Q: The target is a Cyanovirin-N domain-containing protein from Sordariales, with this sequence: MKFTLATLTLGLAALPELASAGFSSTCSWSWQEPKYIVATCKRKDGSNLRTRQDMNLCVGADNWTGKLKTQDVGNAFNQCWNTAKASNTELRSTCWDFDESDVTSTVNIDGIMNNDDGYLWCYGHRSAPY

The starting minibinder is: MFEEYYERIENAKGDKAKRKEIMLELVSLQEKYGGEEKNRKQLKEVISLAQQVIVVGYLYKKAQKEAQ

Backbone model:
Amino acid sequence: MKFTLATLTLGLAALPELASAGFSSTCSWSWQEPKYIVATCKRKDGSNLRTRQDMNLCVGADNWTGKLKTQDVGNAFNQCWNTAKASNTELRSTCWDFDESDVTSTVNIDGIMNNDDGYLWCYGHRSAPY
Amino acid sequence: MFEEYYERIENAKGDKAKRKEIMLELVSLQEKYGGEEKNRKQLKEVISLAQQVIVVGYLYKKAQKEAQ
Repeated sequence: MKFTLATLTLGLAALPELASAGFSSTCSWSWQEPKYIVATCKRKDGSNLRTRQDMNLCVGADNWTGKLKTQDVGNAFNQCWNTAKASNTELRSTCWDFDESDVTSTVNIDGIMNNDDGYLWCYGHRSAPY
Repeated sequence: MFEEYYERIENAKGDKAKRKEIMLELVSLQEKYGGEEKNRKQLKEVISLAQQVIVVGYLYKKAQKEAQ
């Protein structure tokens, strides 16, 4: 059992494509109003690239609940305000629900945005050099 | 069917009761079209219209507050 536990546990963690899915482990980033993440991301050759992603391409808001969600071309920041970095993996923002009540929520973007050679990608949308 | 919603939404920007009426209709349509691939285009348009209701109302209230 010693060989199986050590090999399988760390061996399962040897799925590098899953470990590279999240941008937050290889990028430092901040929020820039009204809709952008600005990041410095480590490239494959070890250098850094400063880049900017339009987060309307990556995040939407549920019009019934007012909660943020990841969504291809979700355009959340056309209807949400007071956005901030909530943690290394999350954005926080305030949106209206269907009854025009203010709803503050967070969304984890690390699962849908990755760093590919210094560029941020979500749903096939590549960030721009900045 | 959906074409009439664009004008109704614009005409409702200063009228919360009309915006809520439109939104409830759109949510019902979203449930009708949800979960079936054949209705993907209709669902996308309904979701877009619902977003438009919220954006129009939000911008209107924001402009009203700034004018005061």

A: All the structures and binding effects discussed here are computed predictions rather than measurements.

Q: What happens when the binder takes Leu24→Asn and Ala50→Leu?

A: The variant ranks far lower than the starting design, which remains the baseline. There, Leu24 in helix 2 rests against the target's Trp64 and Phe98, and Ala50 in helix 3 meets its Asn63. The variant has no reliable pose. Polar asparagine may suit the aromatic rings poorly, or leucine may crowd Asn63.

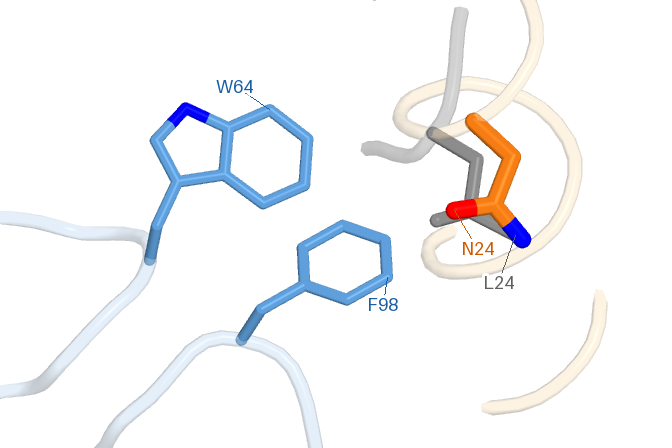
Leu24→Asn, with the old side chain in gray, the new one in orange and the target's Trp64 and Phe98 in blue. Here and below, any dashes link polar atoms that lie close in one sampled model; the discussion ignores those that don't recur across predictions.

Q: What about Ile54→Pro with Lys61→Ala?

A: The predicted effect is strongly negative. In the baseline, Ile54 touches the target's Asn63, Gln79 and Trp96, and Lys61 also leans on Trp96. No dependable complex emerges for the variant. Proline probably distorts helix 3, though its effect cannot be separated from that of shortening the lysine.

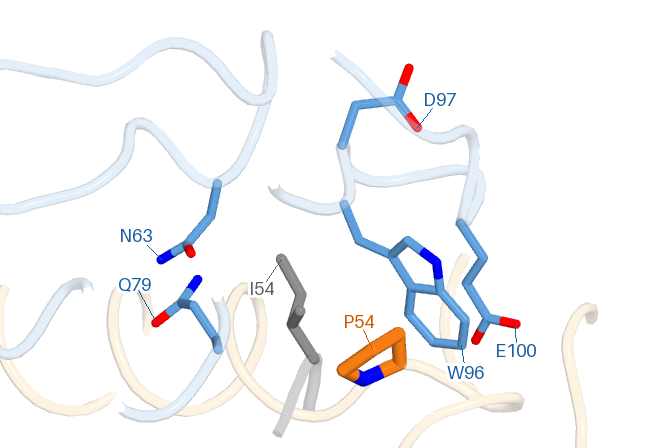
Ile54→Pro, laid onto the earlier pose near the target's Asn63, Gln79 and Trp96.

Q: How does Met23→Leu fare?

A: It ranks lower. Met23, in helix 2, lies against the target's Phe98, whereas with leucine the binder's placement is uncertain. Both residues are hydrophobic, so methionine's longer, more flexible chain may be what fits the ring.

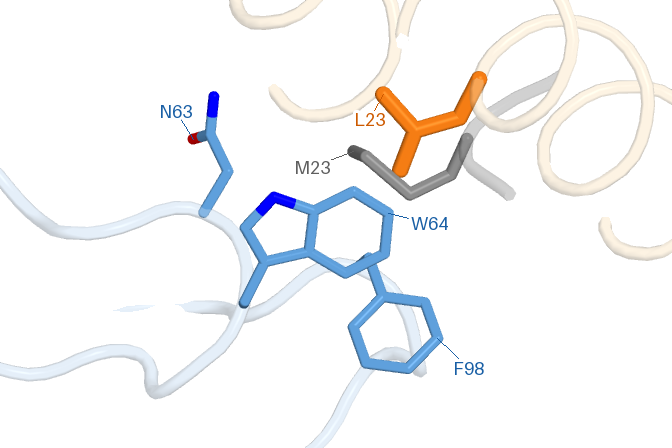
Met23→Leu beside the target's Asn63, Trp64 and Phe98.

Q: And Arg19→Pro?

A: This ranks far below the baseline. Arg19 reaches from helix 2 to form a salt bridge with the target's Glu100. Proline has no charge to offer and lacks the backbone NH used in helical hydrogen bonds. Either could explain why the variant finds no convincing pose.

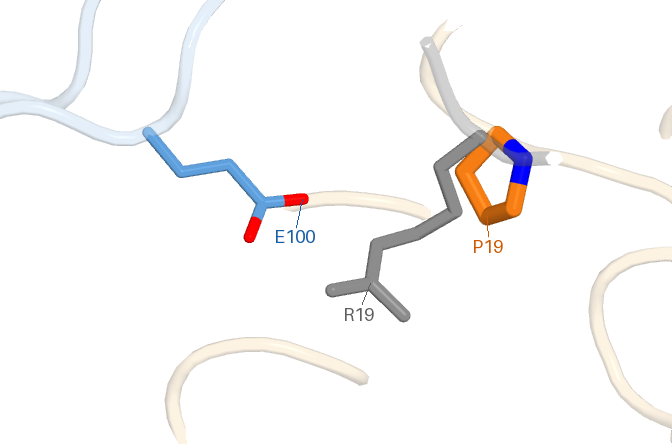
Arg19→Pro, placed on the earlier pose with the target's Glu100.

Q: What do Gln51→Leu and Lys61→Glu do together?

A: They have a large negative predicted effect. Gln51, in helix 3, hydrogen-bonds to the target's Gln79 and to the backbone of its Gly74 and Asn75, which a leucine side chain cannot do. The other mutation reverses a charge beside the target's Trp96. The new contacts are uncertain, and either mutation could be responsible.

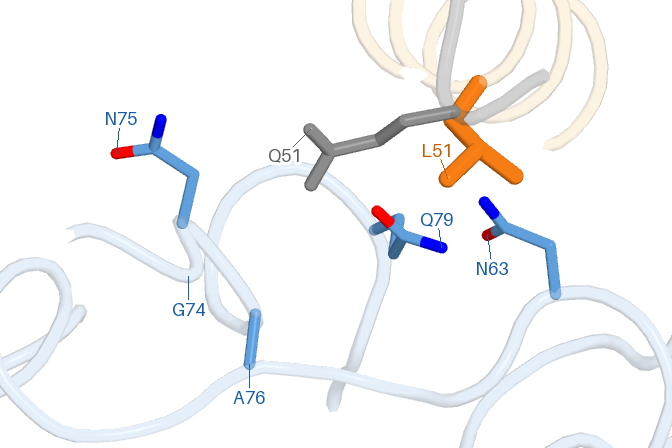
Gln51→Leu, overlaid on the earlier pose by the target's Gly74, Asn75 and Gln79.

Q: Where does Met23→Val rank?

A: Lower than the baseline, and without a trustworthy pose. Valine is shorter than methionine and less comfortable in a helix, so it may struggle to reach the target's Phe98. Taken with the leucine variant, this suggests that hydrophobicity alone is insufficient here.

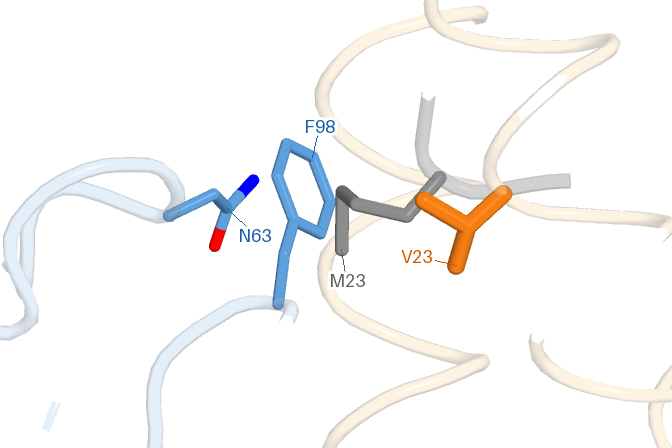
Val replacing the binder's Met23, near the target's Asn63 and Phe98.

Q: What is predicted for Gln51→Asn?

A: A strongly negative effect. Asparagine keeps the amide but is one methylene shorter, and the bound arrangement becomes unclear. The hydrogen bonds to the target's Gly74, Asn75 and Gln79 plausibly depend on glutamine's reach as well as its polarity.

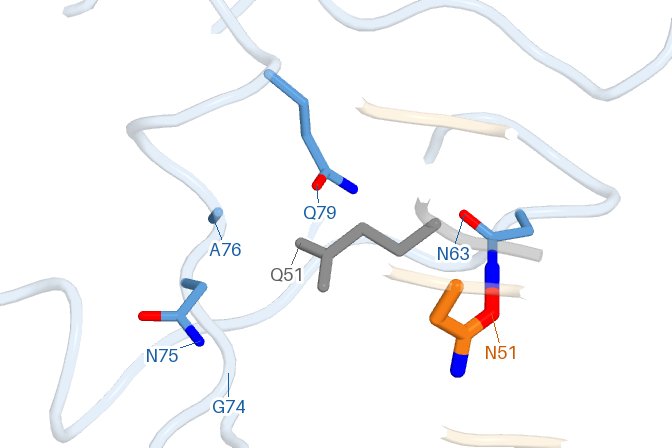
Gln51→Asn with the target's Gly74, Asn75 and Gln79.

Q: How about Val27→Lys plus Lys44→Glu?

A: The pair ranks far lower. Val27, in helix 2, sits against the target's Trp64, while Lys44, in helix 3, has no stable partner on the target. A long, charged side chain may fit badly where valine sits, but with two mutations and no reliable pose, that is tentative.

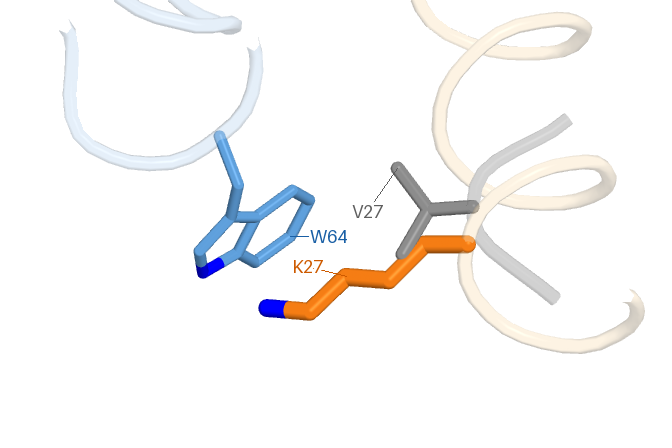
Val27→Lys, set onto the earlier pose beside the target's Trp64.

Q: What comes of Lys16→Val and Arg19→Met?

A: The predicted effect is large and negative. Both original helix 2 residues meet the target's Glu100, lysine by packing and arginine through a salt bridge. The variant cannot be placed with confidence, perhaps because it removes two positive charges facing an acidic part of the target.

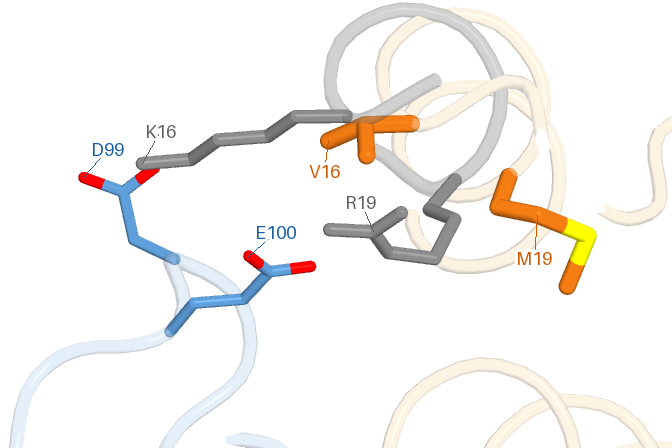
Lys16→Val and Arg19→Met, laid onto the earlier pose near the target's Asp99 and Glu100.

Q: And Arg19→Ala with Leu24→Val?

A: That variant ranks far lower too, with no settled pose. Alanine cannot keep the salt bridge to the target's Glu100, and valine has less reach than leucine toward its Trp64 and Phe98. The cost could come from charge, packing or both.

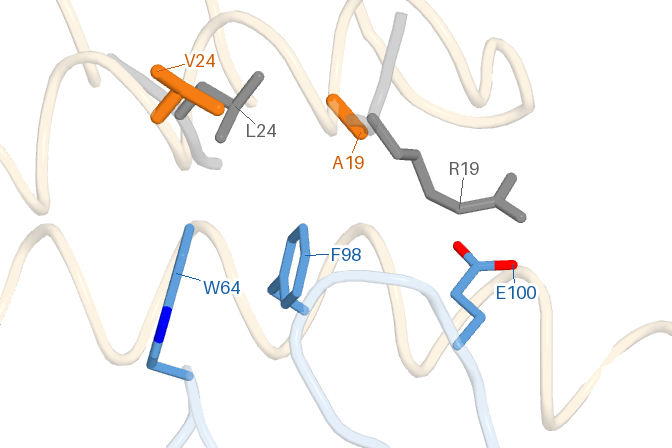
Arg19→Ala and Leu24→Val, overlaid on the earlier pose with the target's Trp64, Phe98 and Glu100.

Q: What does Gln51→Leu do alone?

A: Its predicted effect is strongly negative, so it needs no accompanying mutation at Lys61 to cause a large drop. The pose is again uncertain. Since leucine lacks the amide and asparagine lacks the length, the target's Gly74, Asn75 and Gln79 appear to call for both.

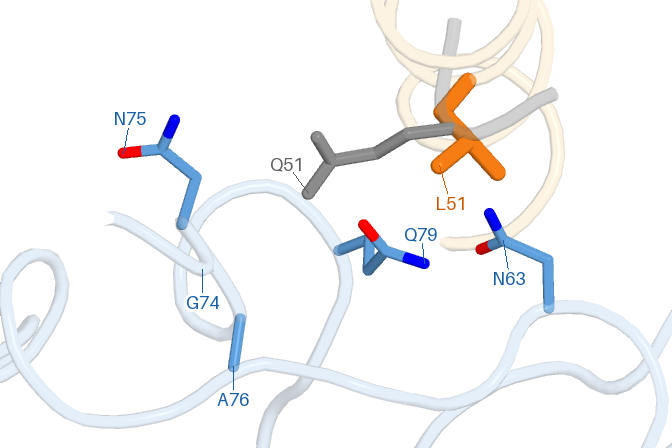
Gln51→Leu, placed on the earlier pose among the target's Asn63, Gly74, Asn75 and Gln79.

Q: What does Lys44→Glu do alone?

A: It ranks higher and becomes the baseline. Neither side chain holds a steady contact with the target. Elsewhere, the binder's Ile54 gains packing against the target's Asp97, and its Leu24 loses touch with the target's Trp64. These contacts do not clearly explain the gain. The result does point to Val27→Lys as the likely problem in the earlier pair.

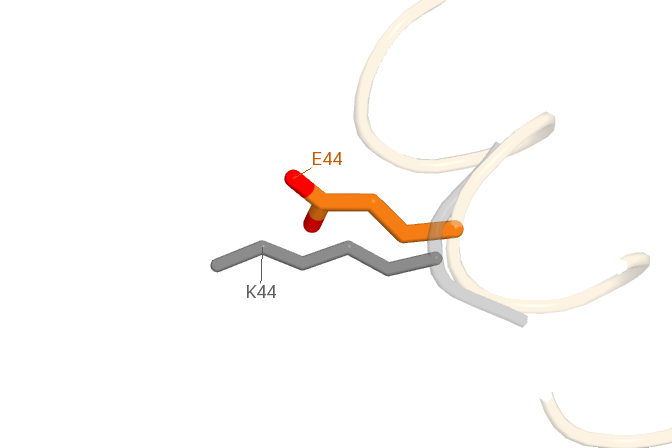
Lys44→Glu, with no target residue near enough to draw.

Q: With Glu44 carried forward, how does Val55→Arg do?

A: It ranks far lower. Val55, in helix 3, nestles against the target's Asn78 and Gln79, and the variant yields no dependable complex. Arginine may be too bulky for that spot as this baseline sits on the target.

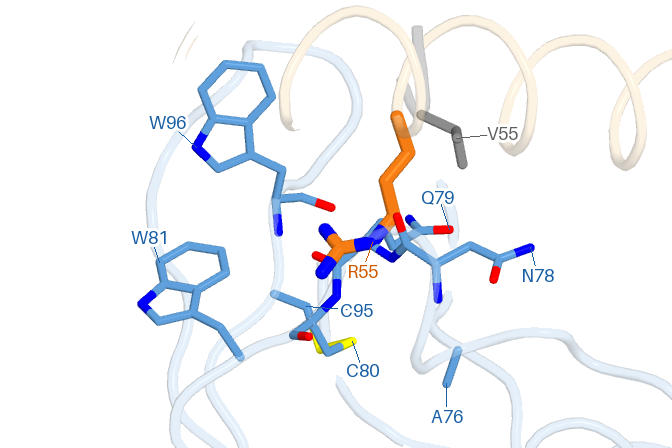
Val55→Arg, laid onto the earlier pose near the target's Asn78, Gln79 and Trp96.

Q: What about Val46→Ile?

A: The predicted effect is strongly negative. Val46, in helix 3, makes no lasting contact with the target, yet one extra methylene leaves the pose in doubt. The contacts do not explain this, though disturbed packing within the binder is a possibility.

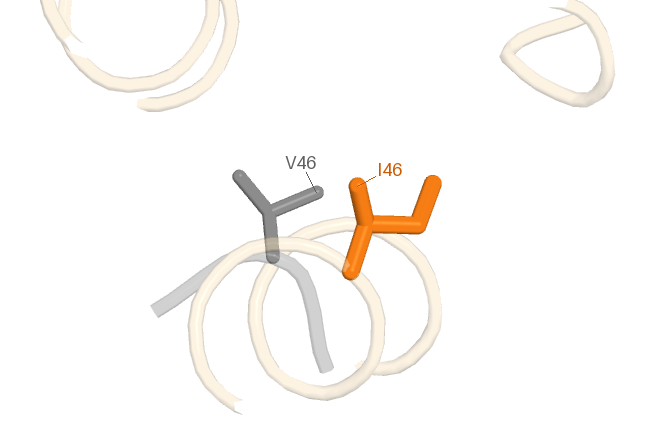
Val46→Ile, with no target residue within drawing range.

Q: How do Arg19→Leu and Gln30→Lys compare with the baseline?

A: They rank far lower. In the baseline, Arg19 pairs with the target's Glu100, and Gln30, further along helix 2, touches its Trp64. The variant's contacts cannot be assigned reliably. Every replacement of Arg19 so far accompanies a large drop, which suggests the salt bridge matters, but each involves either proline or a second mutation.

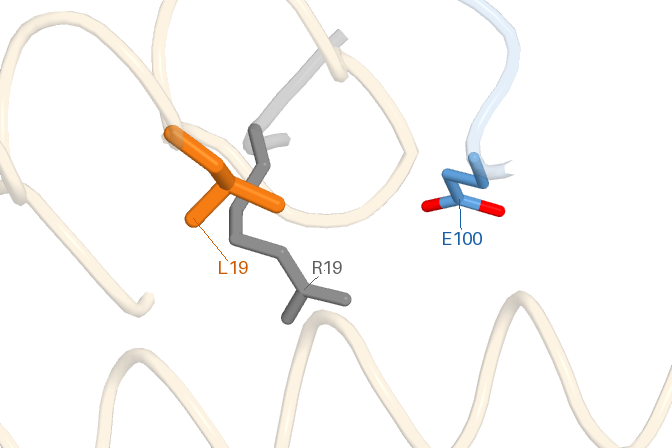
Arg19→Leu next to the target's Glu100.

Q: And Ile54→Gly?

A: A large negative effect is predicted. In this baseline, Ile54 packs among the target's Asn63, Gln79, Trp96, Asp97 and Phe98, while the glycine variant has no clear pose. Glycine, like proline, gives up isoleucine's bulk and favors helices poorly, so both lost packing and a less stable helix are plausible.

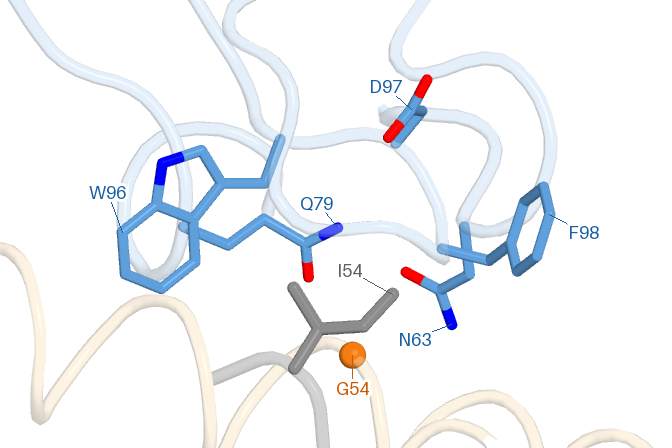
Ile54→Gly amid the target's Asn63, Gln79, Trp96, Asp97 and Phe98.

Q: What happens with Ile47→Asn and Leu59→Lys?

A: The variant ranks far higher, and both helix 3 mutations join the baseline. Ile47 has a backbone hydrogen bond with the target's Asn63, whereas Asn47 hydrogen-bonds to the backbone of the target's Asp72 and Val73. Leu59 only grazes the target's Asn78, and Lys59 has no steady partner.

The pose also shifts. The binder's Lys16 leaves the target's Glu100 to pack against Phe98 and Asp99, forming a salt bridge with the latter. Gln51 loses its bond to the target's Gly74, and Ile54 its contact with the target's Asn63. An amide suits the backbone groups of a loop, so Asn47 may anchor the new pose, but neither mutation is assessed alone.

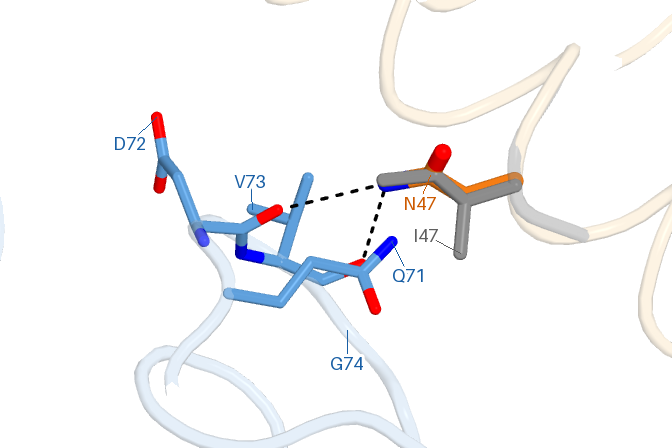
Ile47→Asn, with the old binder laid onto the new pose beside the target's Gln71, Asp72, Val73 and Gly74.

Q: How does Val55→Arg do on this baseline?

A: It ranks about the same, so valine stays. Val55 now lies against the target's Trp96, and arginine keeps that contact. The binder's Lys16 gains a salt bridge to the target's Glu100 and its Arg40 gains packing on the target's Val73, while Gln51 loses a hydrogen bond to the target's Asn78. The shifted pose may give arginine room that it lacks in the earlier one, so a mutation's cost can depend on the design around it.

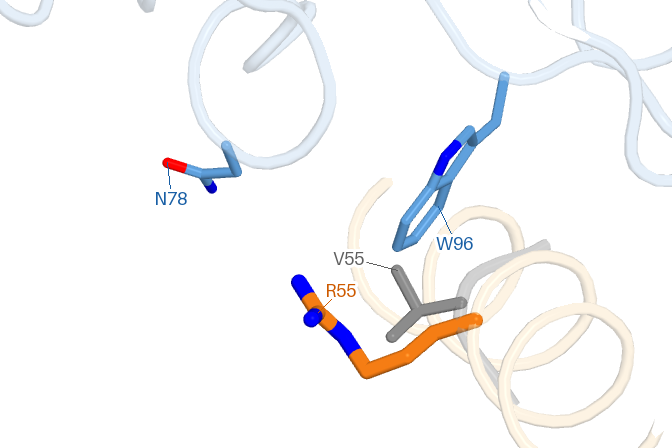
Val55→Arg with the target's Asn78 and Trp96.

Q: And Ser28→Glu?

A: The predicted effect is roughly neutral, and the baseline keeps serine. Neither residue at this helix 2 position engages the target steadily, which may be why the added charge matters little.

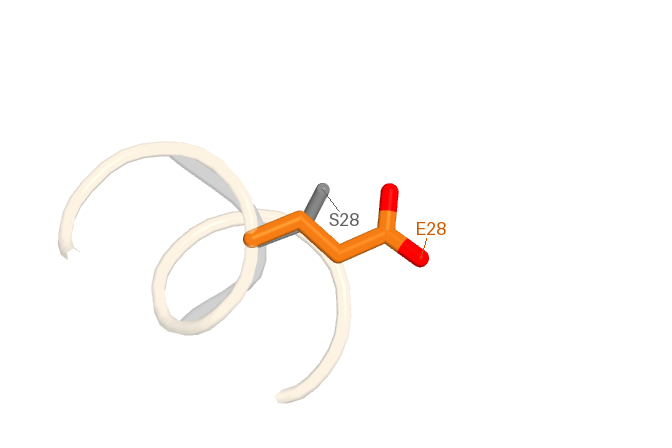
Ser28→Glu, with no target residue close enough to show.

Q: Which design ranks highest overall?

A: The baseline carrying Lys44→Glu, Ile47→Asn and Leu59→Lys. It ranks far higher than the start and has a confidently predicted interface. Its sequence is: MFEEYYERIENAKGDKAKRKEIMLELVSLQEKYGGEEKNRKQLEEVNSLAQQVIVVGYKYKKAQKEAQ

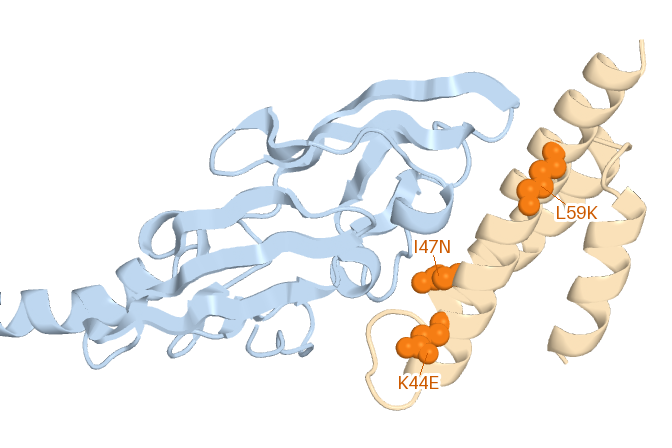
The whole final complex, with the target in pale blue, the binder in pale orange and side chains that differ from the start as orange spheres.

Q: What does this target want from a binder?

A: On helix 2, the predictions favor positive charges at Lys16 and Arg19, which pair with the target's Asp99 and Glu100. The target's Trp64 and Phe98 take nonpolar packing from Met23 and the long chain of Lys20, with Leu24 also on Trp64. Methionine is preferred over leucine or valine at position 23. Val27 and Gln30 meet the target's Asn63.

On helix 3, they favor amides facing the target's loop backbone: Asn47 for Asp72 and Val73, and Gln51 for Asn75, with further bonds to Asn78 and Gln79. Hydrophobic Ile54, Val55 and Tyr58 gather around the target's Trp96. Arg40 adds a salt bridge to the target's Asp72, and Leu43 and Glu44 touch its Val73 in the final pose.

The predictions argue against proline or glycine at helical contact positions, shortening Gln51 or making it nonpolar, removing Arg19's charge, enlarging Val46 and, probably, putting lysine at position 27. Arginine at position 55 is tolerated only in the shifted pose, and brings no predicted gain there.